Interviewer: The target is a bacterial HicB-like antitoxin domain-containing protein: MAAKKIATQRYNIIYRPEPEGGFTVLVPSLPGCITWGKTLPEAKKMAIEAIRLYIETLQEAGEAAPQDAEVLASSVDVPVVSNKNNRKPALSHA

The starting nanobody, numbered sequentially like the target, is: QVKLQQSGGGLVQPGGSLRLSCAASESNTGNYRIGWYRQAPGNQRELVATIIQYTVTFYADSVKGRFTISRDNAKNTVYLQMNNLEPGDTAVYYCNLRVLGGDGSSLDYWGQGTQVTVSS

The predicted pose of the binder on its target:
Amino acid sequence: MAAKKIATQRYNIIYRPEPEGGFTVLVPSLPGCITWGKTLPEAKKMAIEAIRLYIETLQEAGEAAPQDAEVLASSVDVPVVSNKNNRKPALSHA
Amino acid sequence: QVKLQQSGGGLVQPGGSLRLSCAASESNTGNYRIGWYRQAPGNQRELVATIIQYTVTFYADSVKGRFTISRDNAKNTVYLQMNNLEPGDTAVYYCNLRVLGGDGSSLDYWGQGTQVTVSS
Repeated sequence: MAAKKIATQRYNIIYRPEPEGGFTVLVPSLPGCITWGKTLPEAKKMAIEAIRLYIETLQEAGEAAPQDAEVLASSVDVPVVSNKNNRKPALSHA
Repeated sequence: QVKLQQSGGGLVQPGGSLRLSCAASESNTGNYRIGWYRQAPGNQRELVATIIQYTVTFYADSVKGRFTISRDNAKNTVYLQMNNLEPGDTAVYYCNLRVLGGDGSSLDYWGQGTQVTVSS
């Protein structure tokens, strides 16, 4: 009987809050891997499931799974022409 | 209980085409995939083509460029268009729906199977 070895791979995820509630989860290194959860803990569980399903499917199809690269995230402020009367940017620096 | 009703299949000459259908009795929420496996006598069941939810398709290397999976959401139905069929495609084709649970468990639903025979 061959010994079974459990391997853990890391995948970066991005949460996107939805206006109607809940969180969409995107997996940048796995094109098309998208899921959703009502709360952040649920969204994380859903992401793990979605990633497992994606990786399992790649393996069954005879394809190598992408390995996630280290990701750096940042934000930038971009000056744009705005409609000050109707819509405001989330940013208010003067 | 989800039920999968398959249709299509049959006997075709090499180079021919067939389209398989799999109708699901209800739509799914959450993480799932639906697609096709095949099994020839004496062989293990192998993945042919699958679609994860609404977004991403996967194909076995042996069928790439010849088979296309698609879906009709209004009918809860997936289709497998099989072109340029070869004798090696002869098998029983099974529709499969796989749903993952939050605890890492999985639940598989299988169609009844459809024979495809490619013979001259």

Designer: Every structure and binding outcome here comes from computation, and none from measurement.

Interviewer: The first round is Q53N, in the binder's CDR2. What does it do?

Designer: Gln53 only grazes the target's Ile34. The modelled interface improves, and this becomes the parent sequence. Asn53 hydrogen-bonds to the Ile34 backbone, probably because its shorter amide fits against that strand. The binder's Arg33 and Thr55 also gain packing.

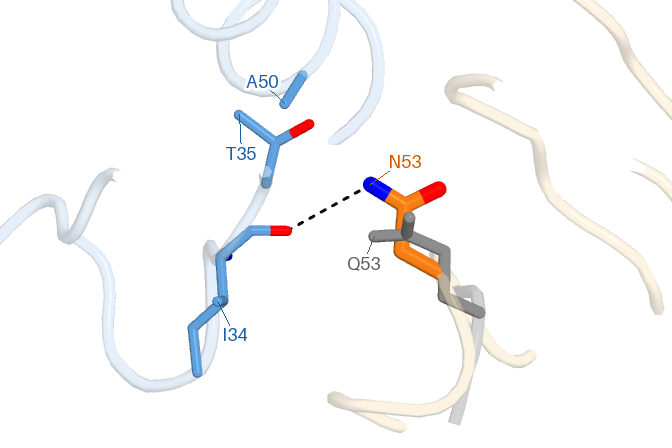
Q53N near target Ile34, Thr35 and Ala50, with the old side chain gray, the new orange and target residues blue. Each close-up shows one of several predicted models, with close polar atoms joined by dashes; the discussion ignores those that don't recur across predictions.

Interviewer: What about I52D, next door?

Designer: Ile52 rests against Leu53, Tyr54 and Thr57 on the target's helix. The edit is predicted to weaken binding greatly, so it is dropped. Asp52 holds no steady contact, and neighboring hydrogen bonds to the target's Gly32 and Ile34 disappear. This largely nonpolar patch probably cannot accommodate a charge.

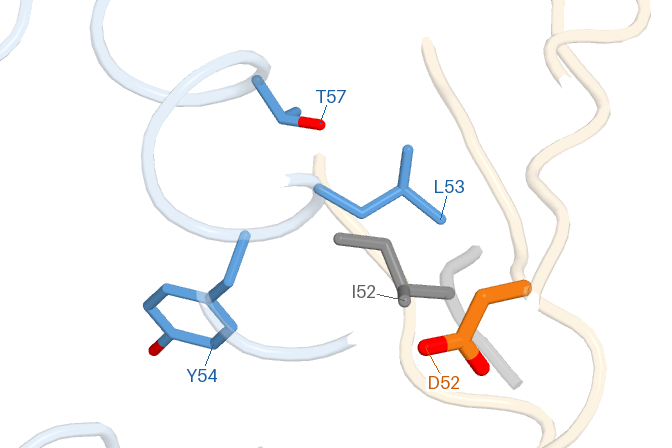
I52D with target Leu53, Tyr54 and Thr57.

Interviewer: And N31V, in CDR1?

Designer: Asn31 hydrogen-bonds to the target's Thr35, Glu49 and Met46 backbone, and lies against Glu49 and Ala50. The edit is expected to hurt and is discarded. Valine still packs there, but its hydrocarbon side chain cannot supply those bonds.

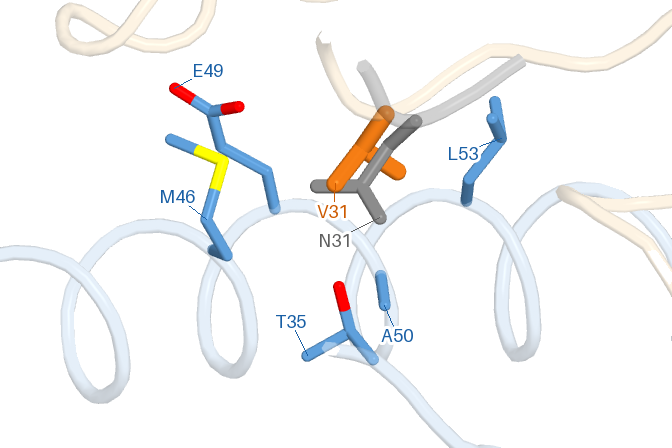
N31V among target Thr35, Met46, Glu49, Ala50 and Leu53.

Interviewer: N53H replaces the asparagine bonded to the target's Ile34 backbone. How does it fare?

Designer: It is a poorer predicted binder, so Asn53 stays. Histidine finds no stable contact, and the binder's Thr55 stops packing on Ile34. The ring probably cannot reproduce the small amide's geometry.

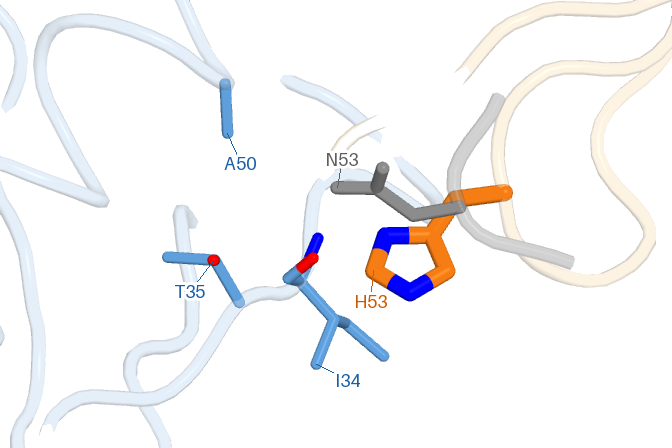
N53H beside target Ile34, Thr35 and Ala50.

Interviewer: What happens with F58S, in CDR2?

Designer: Phe58 covers the target's Tyr54, Thr57 and Leu58. The modelled interface deteriorates sharply, and the edit is rejected. Serine merely brushes Thr57, apparently too small and polar to cover this surface.

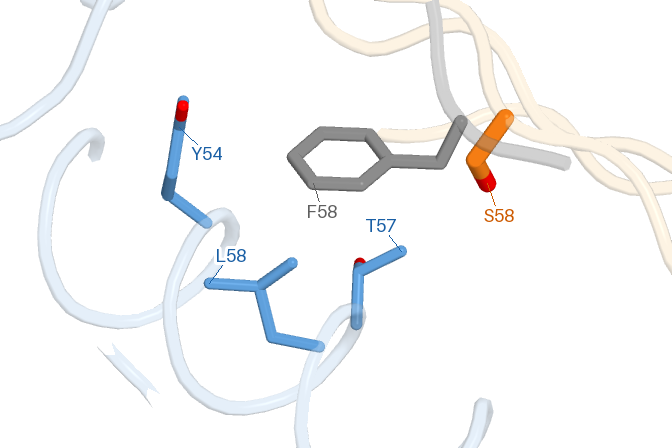
F58S with target Tyr54, Thr57 and Leu58.

Interviewer: And F58I, replacing the same ring?

Designer: That is predicted to strengthen binding, and it joins the parent sequence. Ile58 packs against the target's Thr57 and Leu58 but not Tyr54, and the binder's Arg33 and Arg98 lose some packing. A compact hydrophobic group may fit more comfortably, though the contacts don't explain the gain.

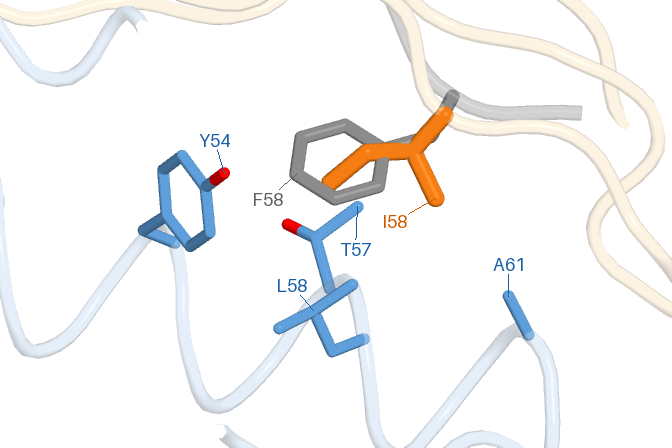
F58I with target Tyr54, Thr57, Leu58 and Ala61.

Interviewer: Then I58K changes that isoleucine on the target's Thr57 and Leu58. What follows?

Designer: A much poorer predicted binder, so Ile58 remains. Lysine keeps both contacts and even forms a salt bridge with the target's Glu63. Placing a flexible, charged side chain on this hydrophobic patch probably costs more than the bridge returns.

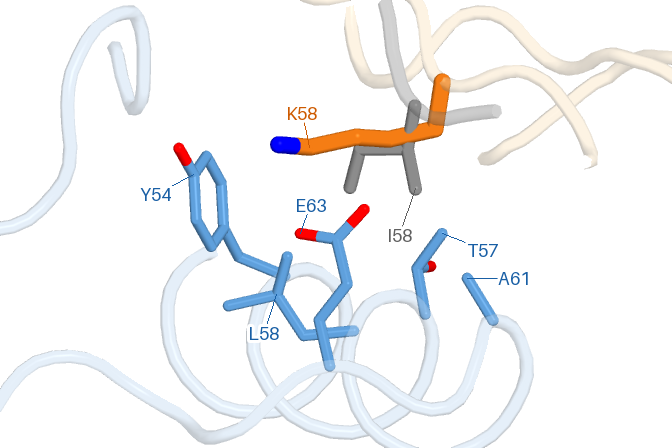
I58K with target Tyr54, Thr57, Leu58, Ala61 and Glu63.

Interviewer: N31Q lengthens the amide bonded to the target's Thr35, Glu49 and Met46. Does that matter?

Designer: It is predicted to be very harmful and is dropped. Gln31 retains the Thr35 and Met46 bonds but only packs against Glu49, while the binder's Asn53 loses its bond to Ile34. The extra methylene seems to disturb a closely fitted network.

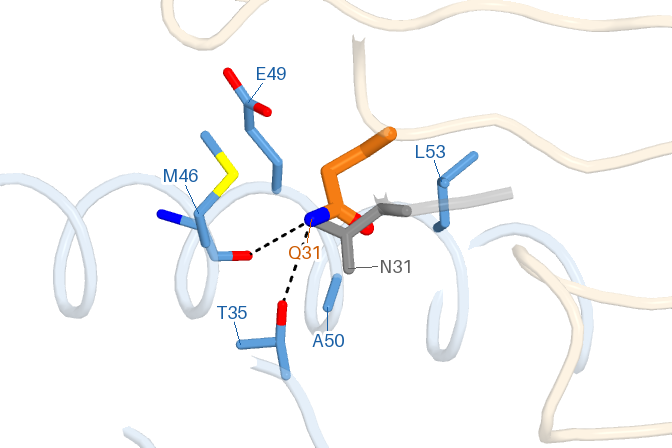
N31Q among target Thr35, Met46, Glu49, Ala50 and Leu53.

Interviewer: What about V56A, in CDR2?

Designer: Val56 sits against the target's Gly32 and Tyr54. This edit is expected to help and enters the parent sequence. Alanine keeps both contacts, and the binder's Ile58 now reaches Tyr54, suggesting that less bulk lets the loop settle closer.

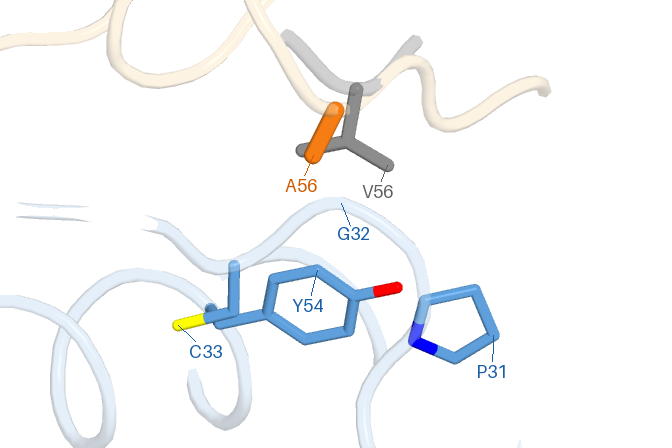
V56A with target Pro31, Gly32, Cys33 and Tyr54.

Interviewer: In CDR3, what does G104D do?

Designer: Gly104 hardly meets the target's Glu49. Predicted binding is about the same, so glycine stays. Asp104 forms a salt bridge with the target's Arg52, but competition from water may leave that pairing worth little.

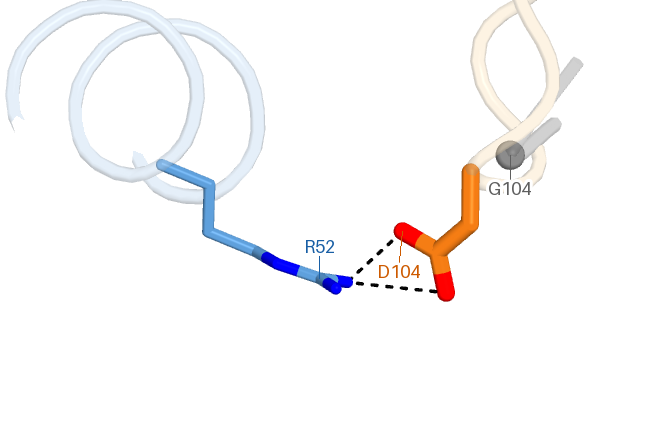
G104D with target Arg52.

Interviewer: And its neighbor, with D103G?

Designer: Asp103 skims the target's Lys45 and Glu49. The edit is predicted to be harmless, without earning a place. Glycine just grazes Glu49, so the acidic side chain apparently contributes little.

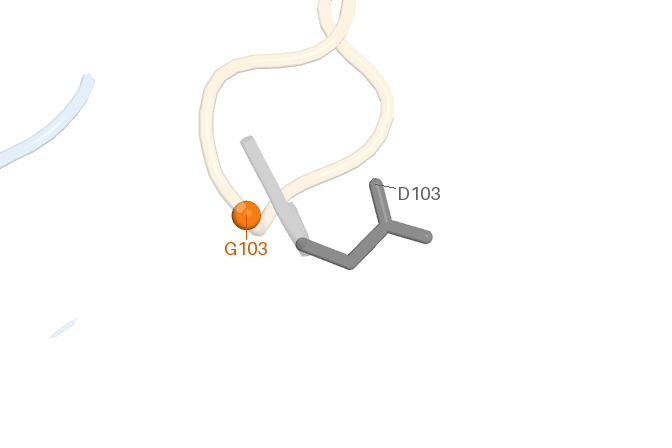
D103G, with no target residue close enough to draw.

Interviewer: L100Q changes a CDR3 leucine lying against the target's Glu49 and Leu53. What results?

Designer: The modelled interface is about as good, and Leu100 is retained. Glutamine still packs on Leu53 and hydrogen-bonds to the Glu49 backbone, while the binder's Gly102 loses its bond to Glu49. Those changes may cancel.

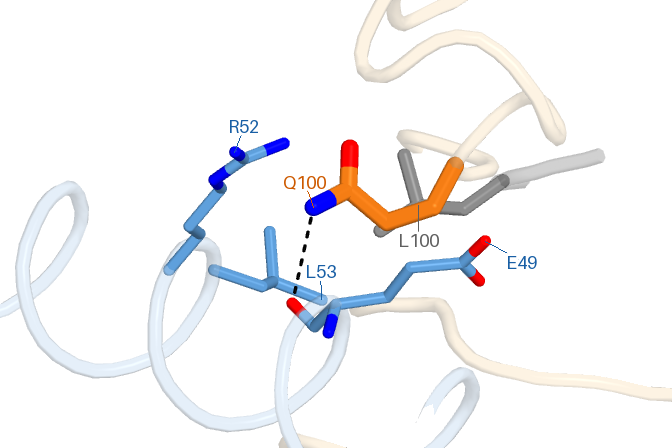
L100Q with target Glu49, Arg52 and Leu53.

Interviewer: What does G104E do at the glycine that grazes the target's Glu49?

Designer: It is predicted to be neutral and isn't kept. Glutamate also pairs with the target's Arg52, and the binder's Ala56 gains a backbone bond to Gly32. With either acid, a new salt bridge brings no evident advantage.

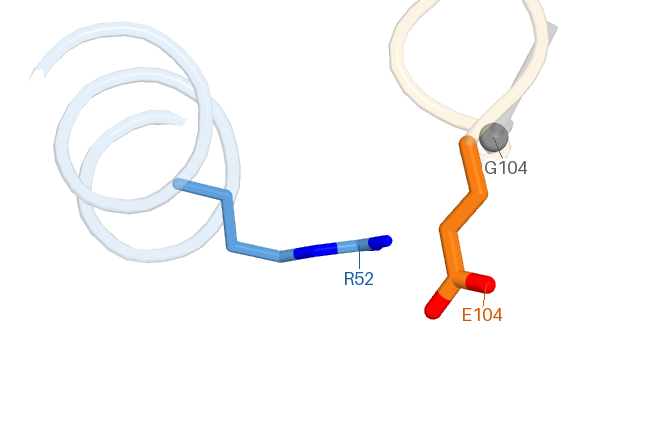
G104E with target Arg52.

Interviewer: N31F puts a ring in place of the amide bonded to the target's Thr35, Glu49 and Met46. What happens?

Designer: The modelled interface deteriorates badly, so Asn31 stays. The binder shifts, with Phe31 against the target's Cys33, Ala50, Leu53 and Tyr54. The asparagine's hydrogen bonds vanish, and the binder's Ile52, Thr55 and Ala56 lose packing. The ring probably cannot fit the original polar site.

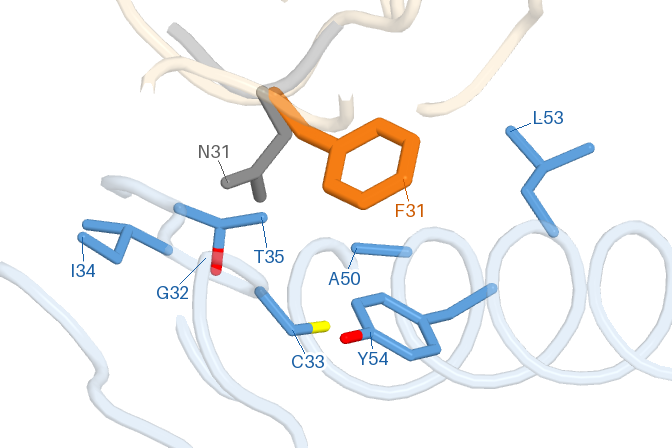
N31F, with the old binder laid onto the new pose, near target Gly32, Cys33, Ile34, Thr35, Ala50, Leu53 and Tyr54.

Interviewer: How about T55D, in CDR2?

Designer: Thr55 hydrogen-bonds to the target's Gly32 backbone and leans on Ile34. The edit is expected neither to help nor to hurt, and is left out. Aspartate only brushes those residues, but the binder's Tyr54 now packs on Ile34, perhaps compensating.

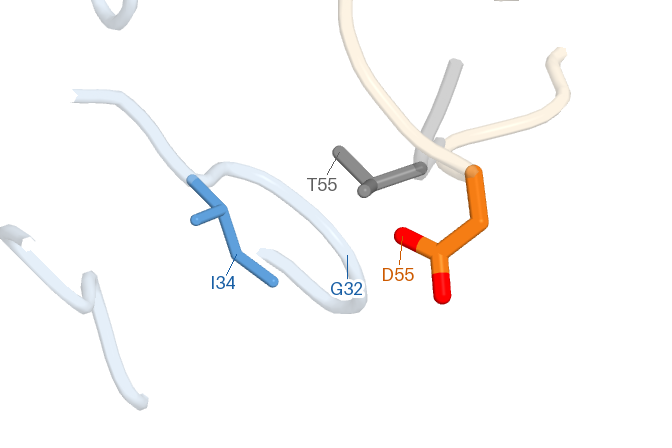
T55D with target Gly32 and Ile34.

Interviewer: And R98Y, in CDR3?

Designer: In the parent sequence, Arg98 has only glancing contact with the target's Leu53, Glu56 and Glu60. Predicted binding hardly changes, so arginine stays. Tyrosine packs against Leu53, and the binder's Tyr37 against Glu60, but these contacts seem to add little.

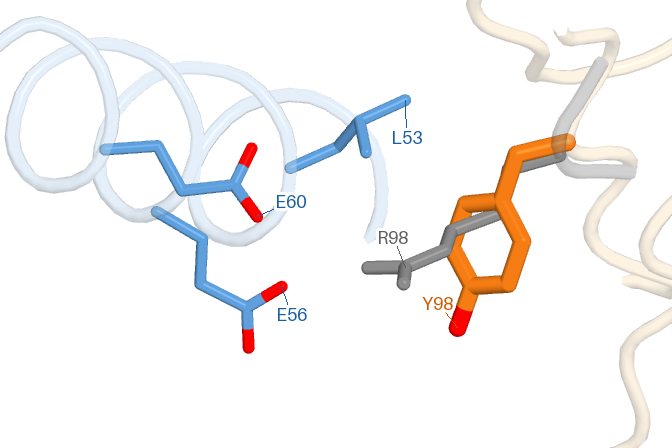
R98Y with target Leu53, Glu56 and Glu60.

Interviewer: N53R returns to the asparagine bonded to the target's Ile34 backbone. What is the prediction?

Designer: It is predicted to weaken binding severely and is discarded. Arginine bonds to the target's Thr35 instead, while the binder's Thr55 loses its Ile34 packing and Gly102 its Glu49 bond. Like glutamine and histidine, it is probably too large to sit as asparagine does.

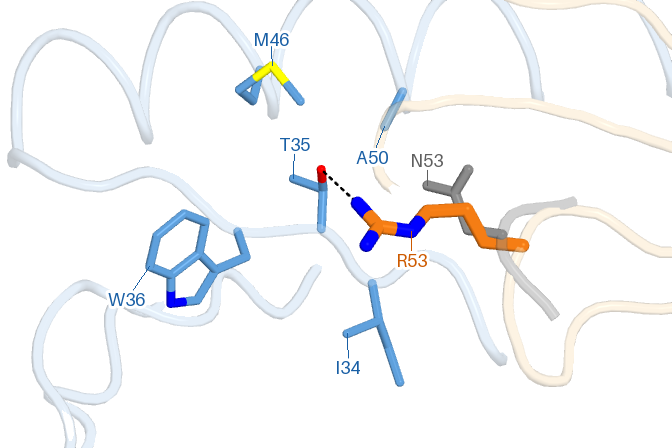
N53R with target Ile34, Thr35, Trp36, Met46 and Ala50.

Interviewer: What about Y59K, in CDR2?

Designer: Tyr59 scarcely reaches the target's Ala61 and Glu63. The edit is predicted to be harmless but offers no gain, so it isn't adopted. Lysine stays just as peripheral, forming no salt bridge.

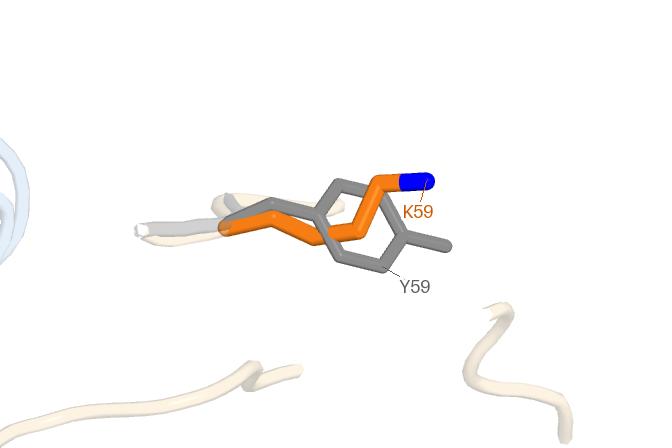
Y59K, with no target residue near enough to draw.

Interviewer: Which design comes out best overall?

Designer: Q53N/V56A/F58I is a far better predicted binder than the start, though its modelled interface is only moderately confident. Its sequence is: QVKLQQSGGGLVQPGGSLRLSCAASESNTGNYRIGWYRQAPGNQRELVATIINYTATIYADSVKGRFTISRDNAKNTVYLQMNNLEPGDTAVYYCNLRVLGGDGSSLDYWGQGTQVTVSS

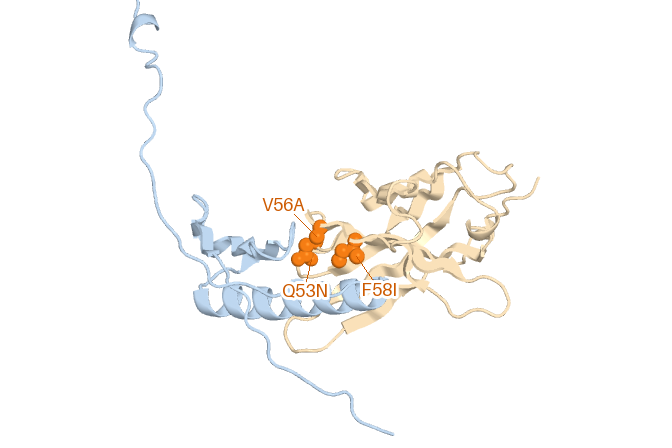
The final complex, target pale blue and binder pale orange, with side chains that differ from the start as orange spheres.

Interviewer: So what does this target want from a binder?

Designer: The predictions favor short amides beside its strand: the binder's Asn31 bonding to the target's Thr35, Met46 and Glu49, and Asn53 to the Ile34 backbone. They favor compact hydrophobic side chains, the binder's Ile52 and Ile58, over the target's Leu53, Tyr54, Thr57 and Leu58, with a small Ala56 against Gly32 and Tyr54. The binder's Arg33, Tyr37, Leu47 and Lys64 also engage the target's Glu60, Ala61 and Glu63, but no round tests them.

Binder positions 55, 59, 98, 100, 103 and 104 tolerate the edits tried, and added salt bridges bring no predicted gain. The predictions argue against larger side chains at binder positions 31 and 53, removing the hydrogen bonds at 31, charge at 52 or 58, and a small polar residue at 58.